Mutations in a nanobody modelled against TsaE

The nanobody covered a surface of strands, loops and short stretches of helix on TsaE, a tRNA threonylcarbamoyladenosine biosynthesis protein from unclassified Candidatus Gracilibacteria. Aromatic side chains lay there among numerous acidic ones. All structures and binding outcomes described here were predicted by computation, and none was measured in an experiment.

Target sequence: MQKNEQIFEISDEKSLENIVPKLKKGDKIFFYGDLGAGKTTFIRAILRKFFDDEKIIVRSPTYTYYQEYGDATHGKVFHFDLYRLDDLENFYLIGGDEIIQNSESIALIEWPEILGDSVQPTKKIFISYDENSGKRIFRIEENQ

Starting nanobody sequence: EVQLVESGGGLVQAGGSLRLSCVASGITLGNSYQAWYRQPPGNERDWVATIIGGEERYADSVKGRFTVSRDNAKNTLYLQMNSLEPEDTATYYCWDAMRNIWGQGTLVTVSS

Predicted complex (target, then binder):
């Protein structure tokens, strides 16, 4: 099995736009990171670049479970925060499986643990913060 | 060089208890992001519990019965499993999220 992986070190939040991945229809991207590592900040950069709109306001949808973004040109992207869900059945109850199974949908998923092996991501993004250097480390794995 | 090694699995009667250990080598667990998953026979892997910083999260099926903890002096992640039920039968895996490293698994069998 061949792993595709890129590693980036970022010390300036404005540089995030240089490393955001290109989104394509059907992408299911899982975000992992320690508390305060910058998952939602990176998702904001991704959405702003994809929709070409620097004014998009992005906050983690912790209490609403997901937020939909879209326009007529780019289609729809769903930002999930599954932190407060505690089983896969609740993910189904909020309509998550319909979104994931739609080949036209793009899903950006924070706290994907409850999905287990039931949802296979197209990308995994790992974000950590090095207190000594003040840099954030982004590791982007692509599934083949 | 980097490894997670689970131990503590075995055969236990329903209502019993087990404590699983996951010893890390080549990395320091610290206050980072670790989890337990389990794979029941013939099924997909399911999430059990996560510990990150000072917070613990649990799957609904194990809340109140299982406790995840970490001992940094021993570089070890634990899963205390109480009031075990036959449905808890599975291979249990520890996971270090930030490095995406899995242990080999330890089998827990709960008999009725």
């Amino acid at each position: 099995m061949q792993k595709n992986e890129q590693i980036f070190e970022i010390s300036d939040e404005k540089s995030l736009e240089n490393i955001v991945p290109k989104l394509k229809k059907g992408d299911k991207i899982f975000f992992y990171g320690d508390l305060g590592a910058g998952k939602t900040t990176f998702i904001r950069a991704i959405l702003r670049k994809f929709f070409d709109d620097e004014k998009i306001i992005v906050r983690s949808p912790t209490y609403t479970y997901y937020q939909e973004y879209g326009d007529a040109t780019h289609g729809k992207v769903f930002h999930f925060d599954l932190y407060r869900l505690d089983d896969l059945e609740n993910f189904y109850l909020i309509g998550g499986d319909e979104i994931i199974q739609n080949s036209e949908s793009i899903a950006l998923i924070e706290w994907p643990e409850i999905l287990g092996d039931s949802v296979q991501p197209t990308k995994k993004i790992f974000i950590s913060y090095d207190e000594n250097s003040g840099k954030r480390i982004f590791r982007i794995e692509e599934n083949q | 060089e980097v490894q997670l090694v689970e131990s503590g699995g075995g055969l236990v009667q329903a209502g019993g208890s087990l404590r699983l250990s996951c010893v890390a080598s080549g990395i320091t667990l610290g206050n980072s992001y670790q989890a337990w998953y389990r794979q029941p026979p013939g099924n997909e892997r399911d999430w059990v519990a996560t510990i990150i910083g000072g917070e613990e999260r649990y799957a609904d099926s194990v809340k109140g019965r299982f406790t995840v903890s970490r001992d940094n002096a021993k570089n070890t992640l634990y899963l205390q499993m109480n009031s075990l039920e036959p449905e808890d039968t599975a291979t249990y895996y520890c996971w270090d999220a930030m490095r995406n490293i899995w242990g080999q698994g330890t089998l827990v069998t709960v008999s009725s």

Residues were numbered sequentially along each chain, not by an antibody scheme. In the starting model, binder Y33, W47, T50 and R57 surrounded target E113, and binder I52 rested against target D34 and W111. The binder's CDR3, through W95, M98 and N100, lay over the strands bearing target Y32 and F126. Its framework also took part, with E44 and R45 meeting target D117, and D60 and K63 meeting target D86. Each candidate was made from, and compared with, the working design, meaning the best sequence up to that point.

(1) N100D, in CDR3, was expected to help binding. The asparagine had leaned on target F126 and hydrogen-bonded to target E141. Aspartate kept the F126 contact and formed a salt bridge with target K124, although it also placed a negative charge near E141. The new ion pair probably outweighed that repulsion. The mutation was carried forward.

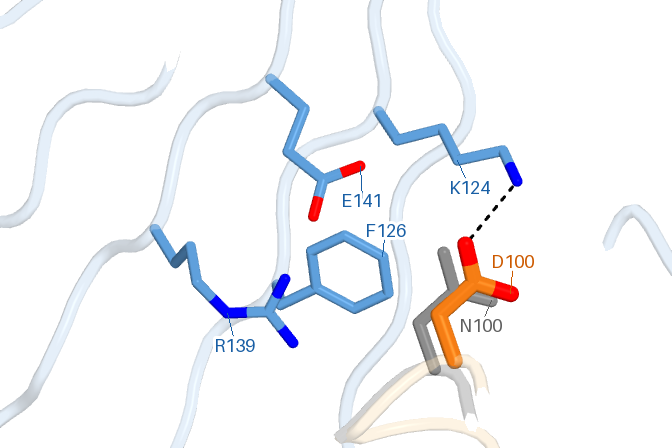
Binder mutation N100D, with the old side chain in gray, the new one in orange, and target K124, F126, R139 and E141 in blue. Dashes in these pictures mark polar contacts in a single prediction; the text follows the consensus of the predictions, so the two can differ.

(2) Together, the CDR2 mutations I52L and R57K were expected to hurt. Leucine touched target D34 and W111, as isoleucine had. Lysine stayed against target Y83 and hydrogen-bonded to the backbone of both Y83 and L85, but lacked the arginine's salt bridge to target E113. That loss was a plausible cause, though the two mutations could not be judged separately. Neither was kept.

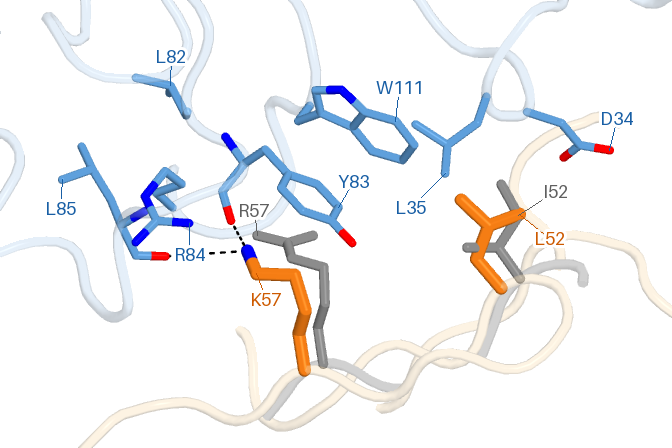
Binder mutations I52L and R57K, with target residues including D34, Y83, L85 and W111.

(3) The prediction for M98T was that it would hurt. In the working design this CDR3 methionine stretched across target Y32, G33, F126, I127 and S128. Threonine retained only the hydrogen bond from its backbone to target R139. Binder W95 gained contact with target F126, and binder D100 with target E141, but these apparently could not replace a long, flexible, nonpolar side chain. Methionine stayed.

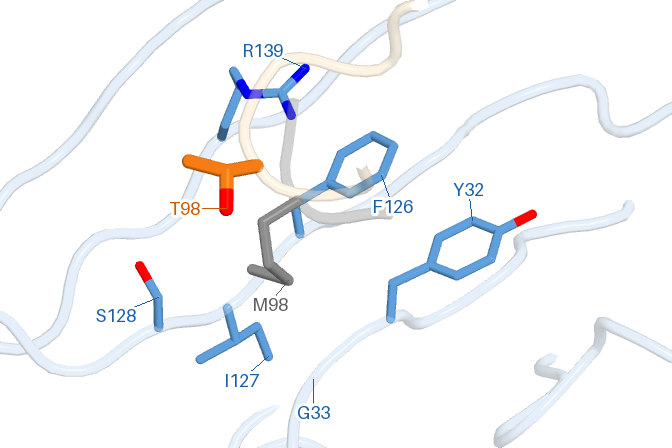
Binder mutation M98T beside target Y32, G33, F126, I127, S128 and R139.

(4) E56K was expected to make little difference. Neither glutamate nor lysine at this CDR2 position made a lasting contact with the target, which may explain why reversing the charge brought no gain even against an acidic surface. The working design kept E56.

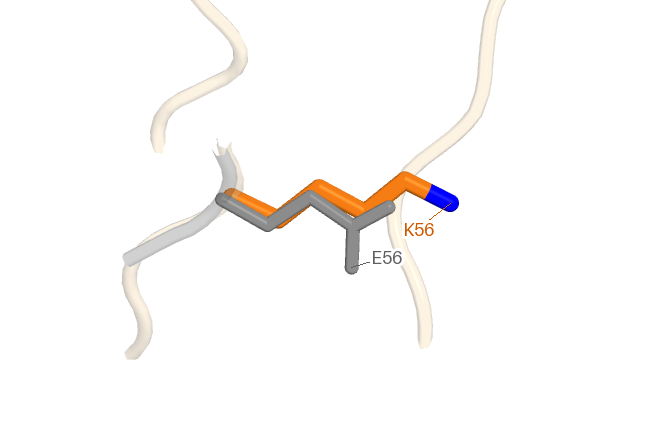
Binder mutation E56K, with no target residue near enough to be drawn.

(5) Y33G, in CDR1, was expected to hurt severely. The binder's tyrosine had nestled against target Y32, G33, W111 and E113 and formed a hydrogen bond with E113. Glycine has no side chain to do either job, which probably accounted for the result, but the candidate could not be placed reliably on the target and its contacts remained unknown. It was discarded.

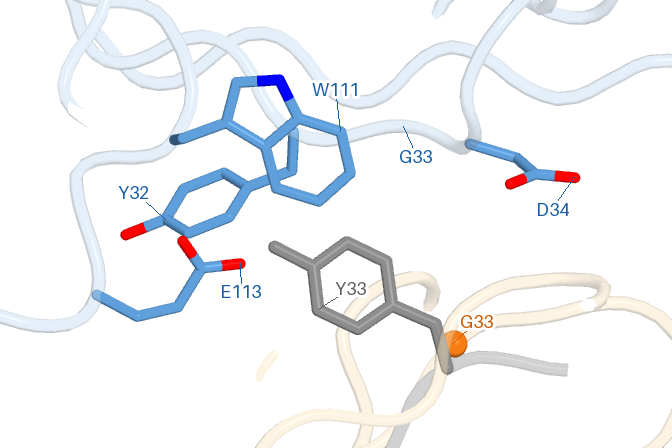
Binder mutation Y33G with target Y32, G33, D34, W111 and E113.

(6) With I52S, predicted binding was badly hurt. Isoleucine had supplied a nonpolar surface against target W111 and D34. No dependable model of the complex emerged with serine, so it could only be inferred that a small, polar side chain was a poor partner for the tryptophan ring. Isoleucine was retained.

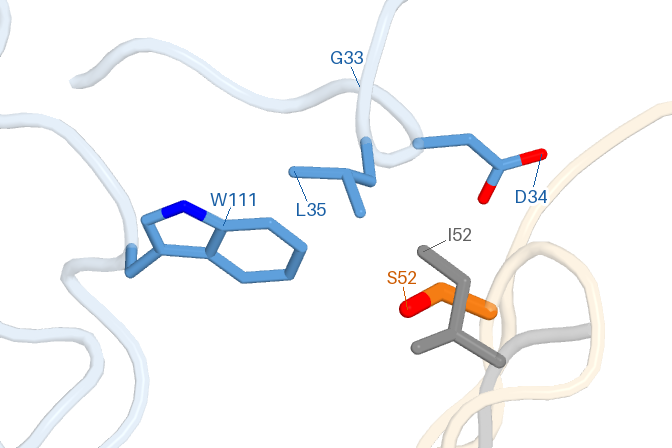
Binder mutation I52S near target G33, D34, L35 and W111.

(7) The CDR3 mutation A97K was expected to hurt greatly. Alanine had only grazed target F126, and the lysine candidate had no trustworthy bound arrangement. Lost contacts therefore explained little. A long, charged side chain may have been hard to accommodate between the aromatic target surface and the rest of CDR3. The mutation was dropped.

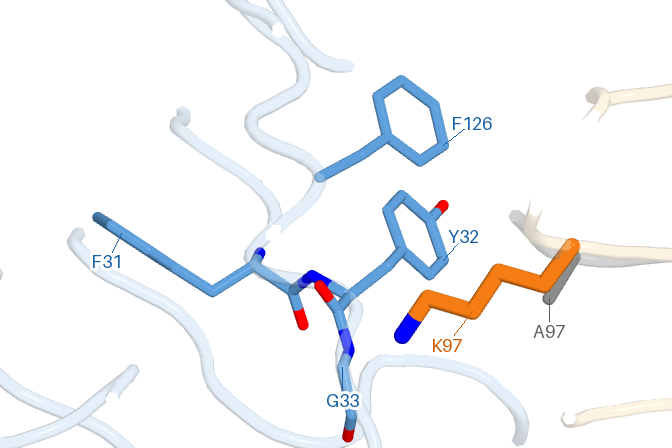
Binder mutation A97K, overlaid on the working design's pose, with target F31, Y32, G33 and F126.

(8) Y33K was also expected to hurt by a wide margin. Lysine could in principle pair with target E113 or D34, but it has no flat ring to reproduce the tyrosine's fit against target Y32, G33 and W111. The prediction did not settle on a binding geometry. The outcome suggested that complementary charge was no substitute for shape here, and tyrosine remained.

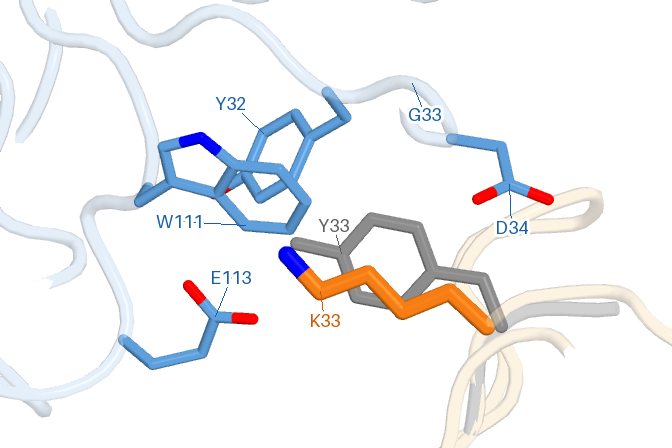
Binder mutation Y33K, superimposed on the working design's pose, with target Y32, G33, D34, W111 and E113.

(9) Lengthening the CDR3 acid through D100E was expected to hurt. Glutamate kept the salt bridge to target K124, the contact with F126 and the closeness to negatively charged E141, and it added a salt bridge to target R139. Elsewhere, however, binder Y33 lost contact with target W111, and binder M98 with target Y32 and G33. The extra ion pair may have come at the price of more valuable packing nearby. Aspartate was kept.

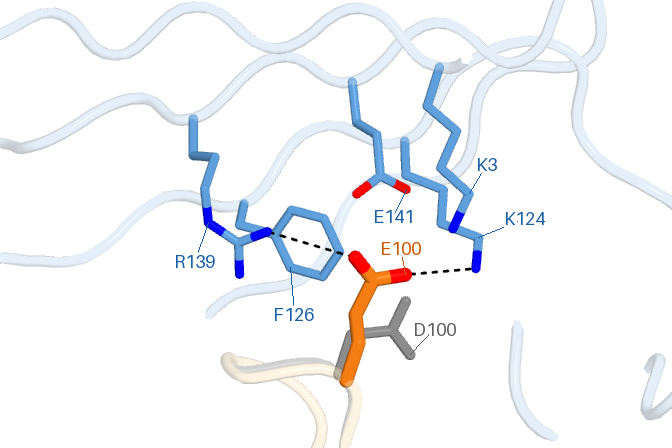
Binder mutation D100E with target K3, K124, F126, R139 and E141.

(10) A candidate combining I52V and A59Y in CDR2 was expected to help. Valine preserved the contacts with target D34 and W111. Whereas alanine had scarcely reached target D86, tyrosine lay against target D86, D87 and I114 and hydrogen-bonded to D87 and the backbone of L88. Binder Y37 also came to touch target E113, while binder E44 lost a hydrogen bond to target S118 and binder W47 lost contact with target D86. The tyrosine's added contacts offered a plausible explanation, but neither mutation was tested alone. Both entered the working design.

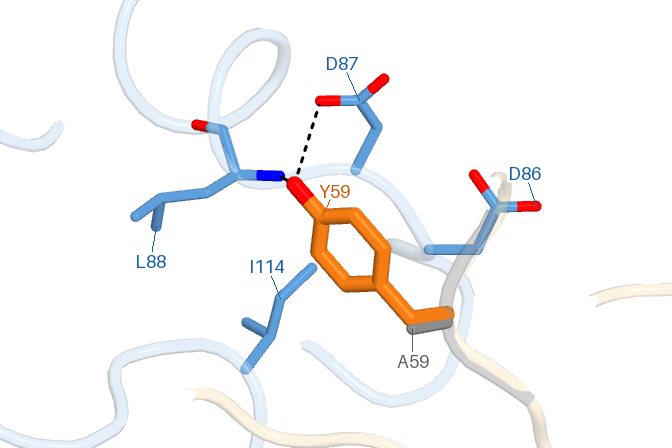
Binder mutation A59Y beside target D86, D87, L88 and I114.

(11) R57Y was expected to hurt substantially. Tyrosine still touched and hydrogen-bonded to target Y83, but could not replace the arginine's salt bridge to target E113. That glutamate also lost its contact with binder Y37 and its hydrogen bond with binder T50, and binder M98 parted from target G33. As with the lysine in candidate 2, holding Y83 without pairing with E113 appeared insufficient. Arginine stayed.

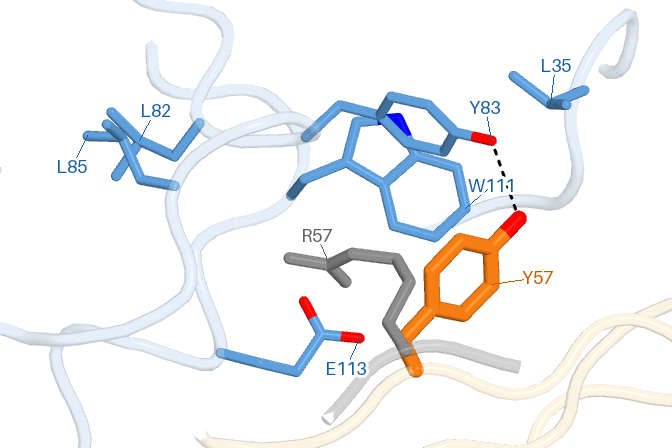
Binder mutation R57Y with target residues including Y83, L85, W111 and E113.

(12) Y33Q and the reversion Y59A were jointly expected to hurt a great deal. Glutamine kept a hydrogen bond to target E113 and contact with W111, and its backbone hydrogen-bonded to target D34, but it no longer covered target Y32 and G33. Alanine gave up the hydrogen bonds to target D87 and L88 and merely brushed D86. Binder T50 lost its bond to target E113 and binder M98 some of its packing, although binder W47 and E55 picked up contacts with target D86 and Y83, respectively. Either missing tyrosine could have contributed, and both were retained in the working design.

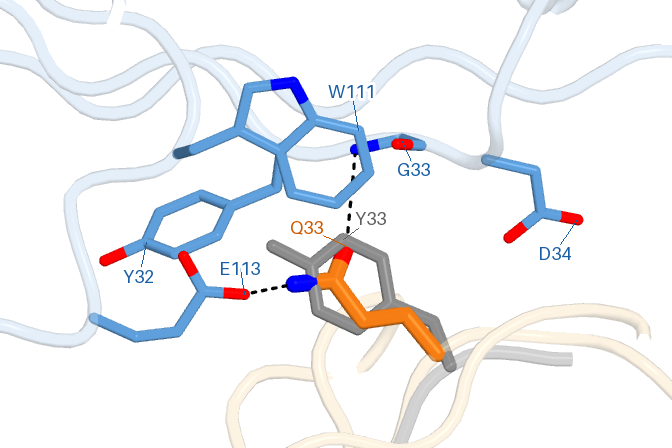
Binder mutation Y33Q near target Y32, G33, D34, W111 and E113.

(13) T50K, in CDR2, hurt the modelled binding severely. Threonine had hydrogen-bonded to target E113. Although lysine carries the opposite charge to that glutamate, the candidate could not be positioned with any certainty. There was possibly too little room for it among the binder side chains already gathered around E113. Threonine was kept.

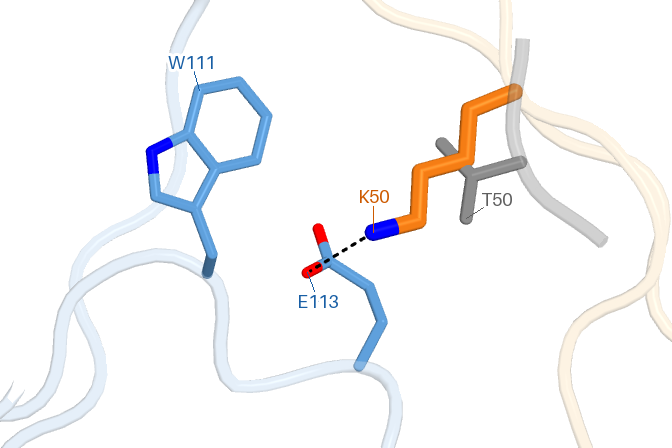
Binder mutation T50K with target W111 and E113.

(14) The candidate carrying R57M was expected to hurt binding sharply. Methionine rested on target Y83 and W111, but made neither the arginine's hydrogen bond to the Y83 backbone nor its salt bridge to target E113. Binder Y37 also lost touch with E113, and binder M98 with target I127 and S128. Length and nonpolar contact seemed unable to stand in for the charged guanidinium group, and the mutation was set aside.

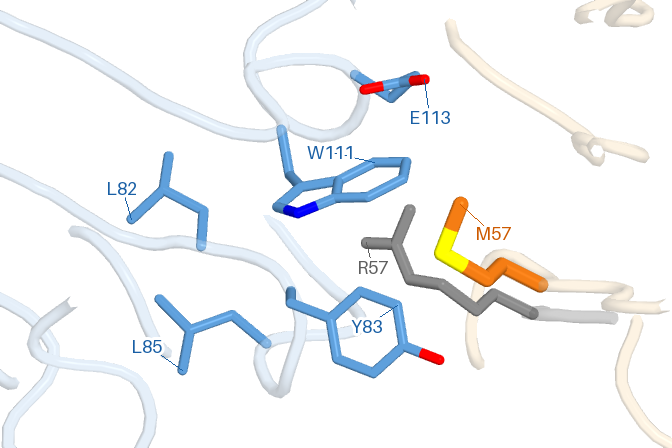
Binder mutation R57M beside target L82, Y83, L85, W111 and E113.

(15) Y58D, in CDR2, was expected to hurt heavily. Both residues made only glancing contact with target D86, so the visible changes lay elsewhere. Neighbouring binder Y59 lost its hydrogen bonds to target D87 and L88, and binder R45 its salt bridge to target D117. The tyrosine may have supported the local conformation of the binder, or an added acid may have been unwelcome near the acidic target loop. Y58 remained.

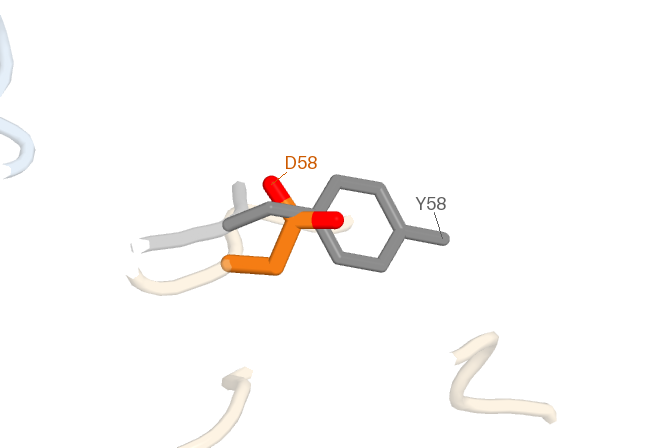
Binder mutation Y58D, with no target residue within drawing distance.

(16) S32G, in CDR1, was expected to help. Neither serine nor glycine touched the target consistently, so the contacts did not explain the gain. Glycine allows backbone angles that other residues disfavor and might have eased the placement of adjacent binder Y33, although this was conjecture. The mutation joined the working design.

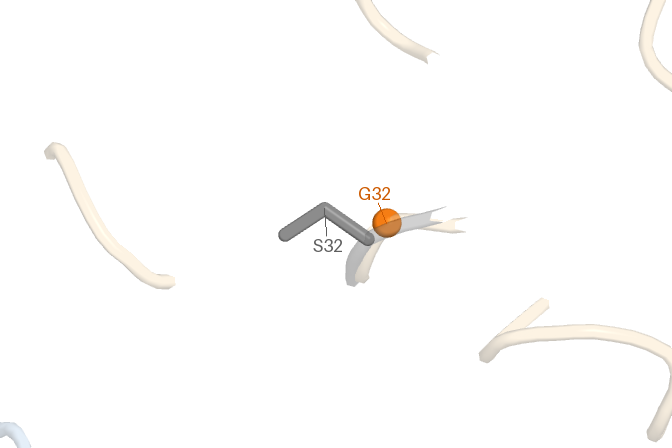
Binder mutation S32G, with no target residue close enough to appear.

(17) Y33S was expected to hurt markedly. Serine only skimmed target D34 and E113, without the tyrosine's broad packing or its hydrogen bond. Target E113 also lost its contacts with binder Y37 and T50, and target Y32 its contact with binder M98. A hydroxyl apparently did little without the ring that carried it toward E113 and filled the surrounding space. The candidate was not adopted.

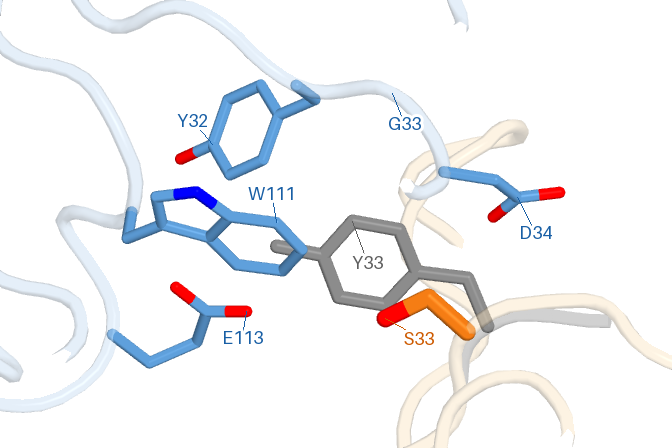
Binder mutation Y33S with target Y32, G33, D34, W111 and E113.

The best design overall was candidate 16, which carried S32G, I52V, A59Y and N100D. It was predicted to bind far better than the starting nanobody, and its interface was modelled with confidence.

Final nanobody sequence: EVQLVESGGGLVQAGGSLRLSCVASGITLGNGYQAWYRQPPGNERDWVATIVGGEERYYDSVKGRFTVSRDNAKNTLYLQMNSLEPEDTATYYCWDAMRDIWGQGTLVTVSS

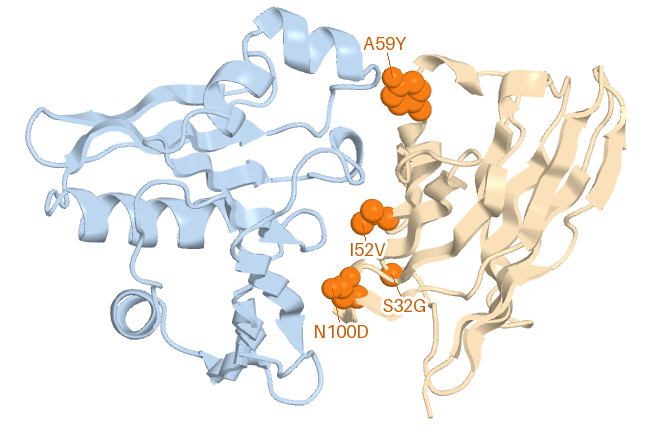
The whole final complex, with the target in pale blue, the binder in pale orange and the side chains that differ from the start as orange spheres.

Taken together, the predictions favored a binder that closely surrounded target E113 and covered the aromatic residues beside it. On the binder this meant tyrosine at 33 for both packing and a hydrogen bond, compact threonine at 50, arginine at 57 for the salt bridge, and a branched nonpolar residue, valine or isoleucine, at 52 against target W111. Over the target's strands they favored methionine at binder position 98, small alanine at 97, and aspartate rather than asparagine or glutamate at 100, facing target K124. Near the target's D86 loop they favored binder Y58 and Y59, the latter assessed only alongside other mutations, and in CDR1 they preferred glycine to serine at 32. The framework contacts with target D86 and D117 were present in the final model but were not tested directly.

The predictions disfavored removing the ring at binder position 33, shortening the side chain at 98, placing serine at 52 or aspartate at 58, and giving up the ion pair at 57. They also gave no support to adding positive charge simply because the surface was acidic: lysine was neutral in effect at binder position 56 and was expected to hurt greatly at 33, 50 and 97.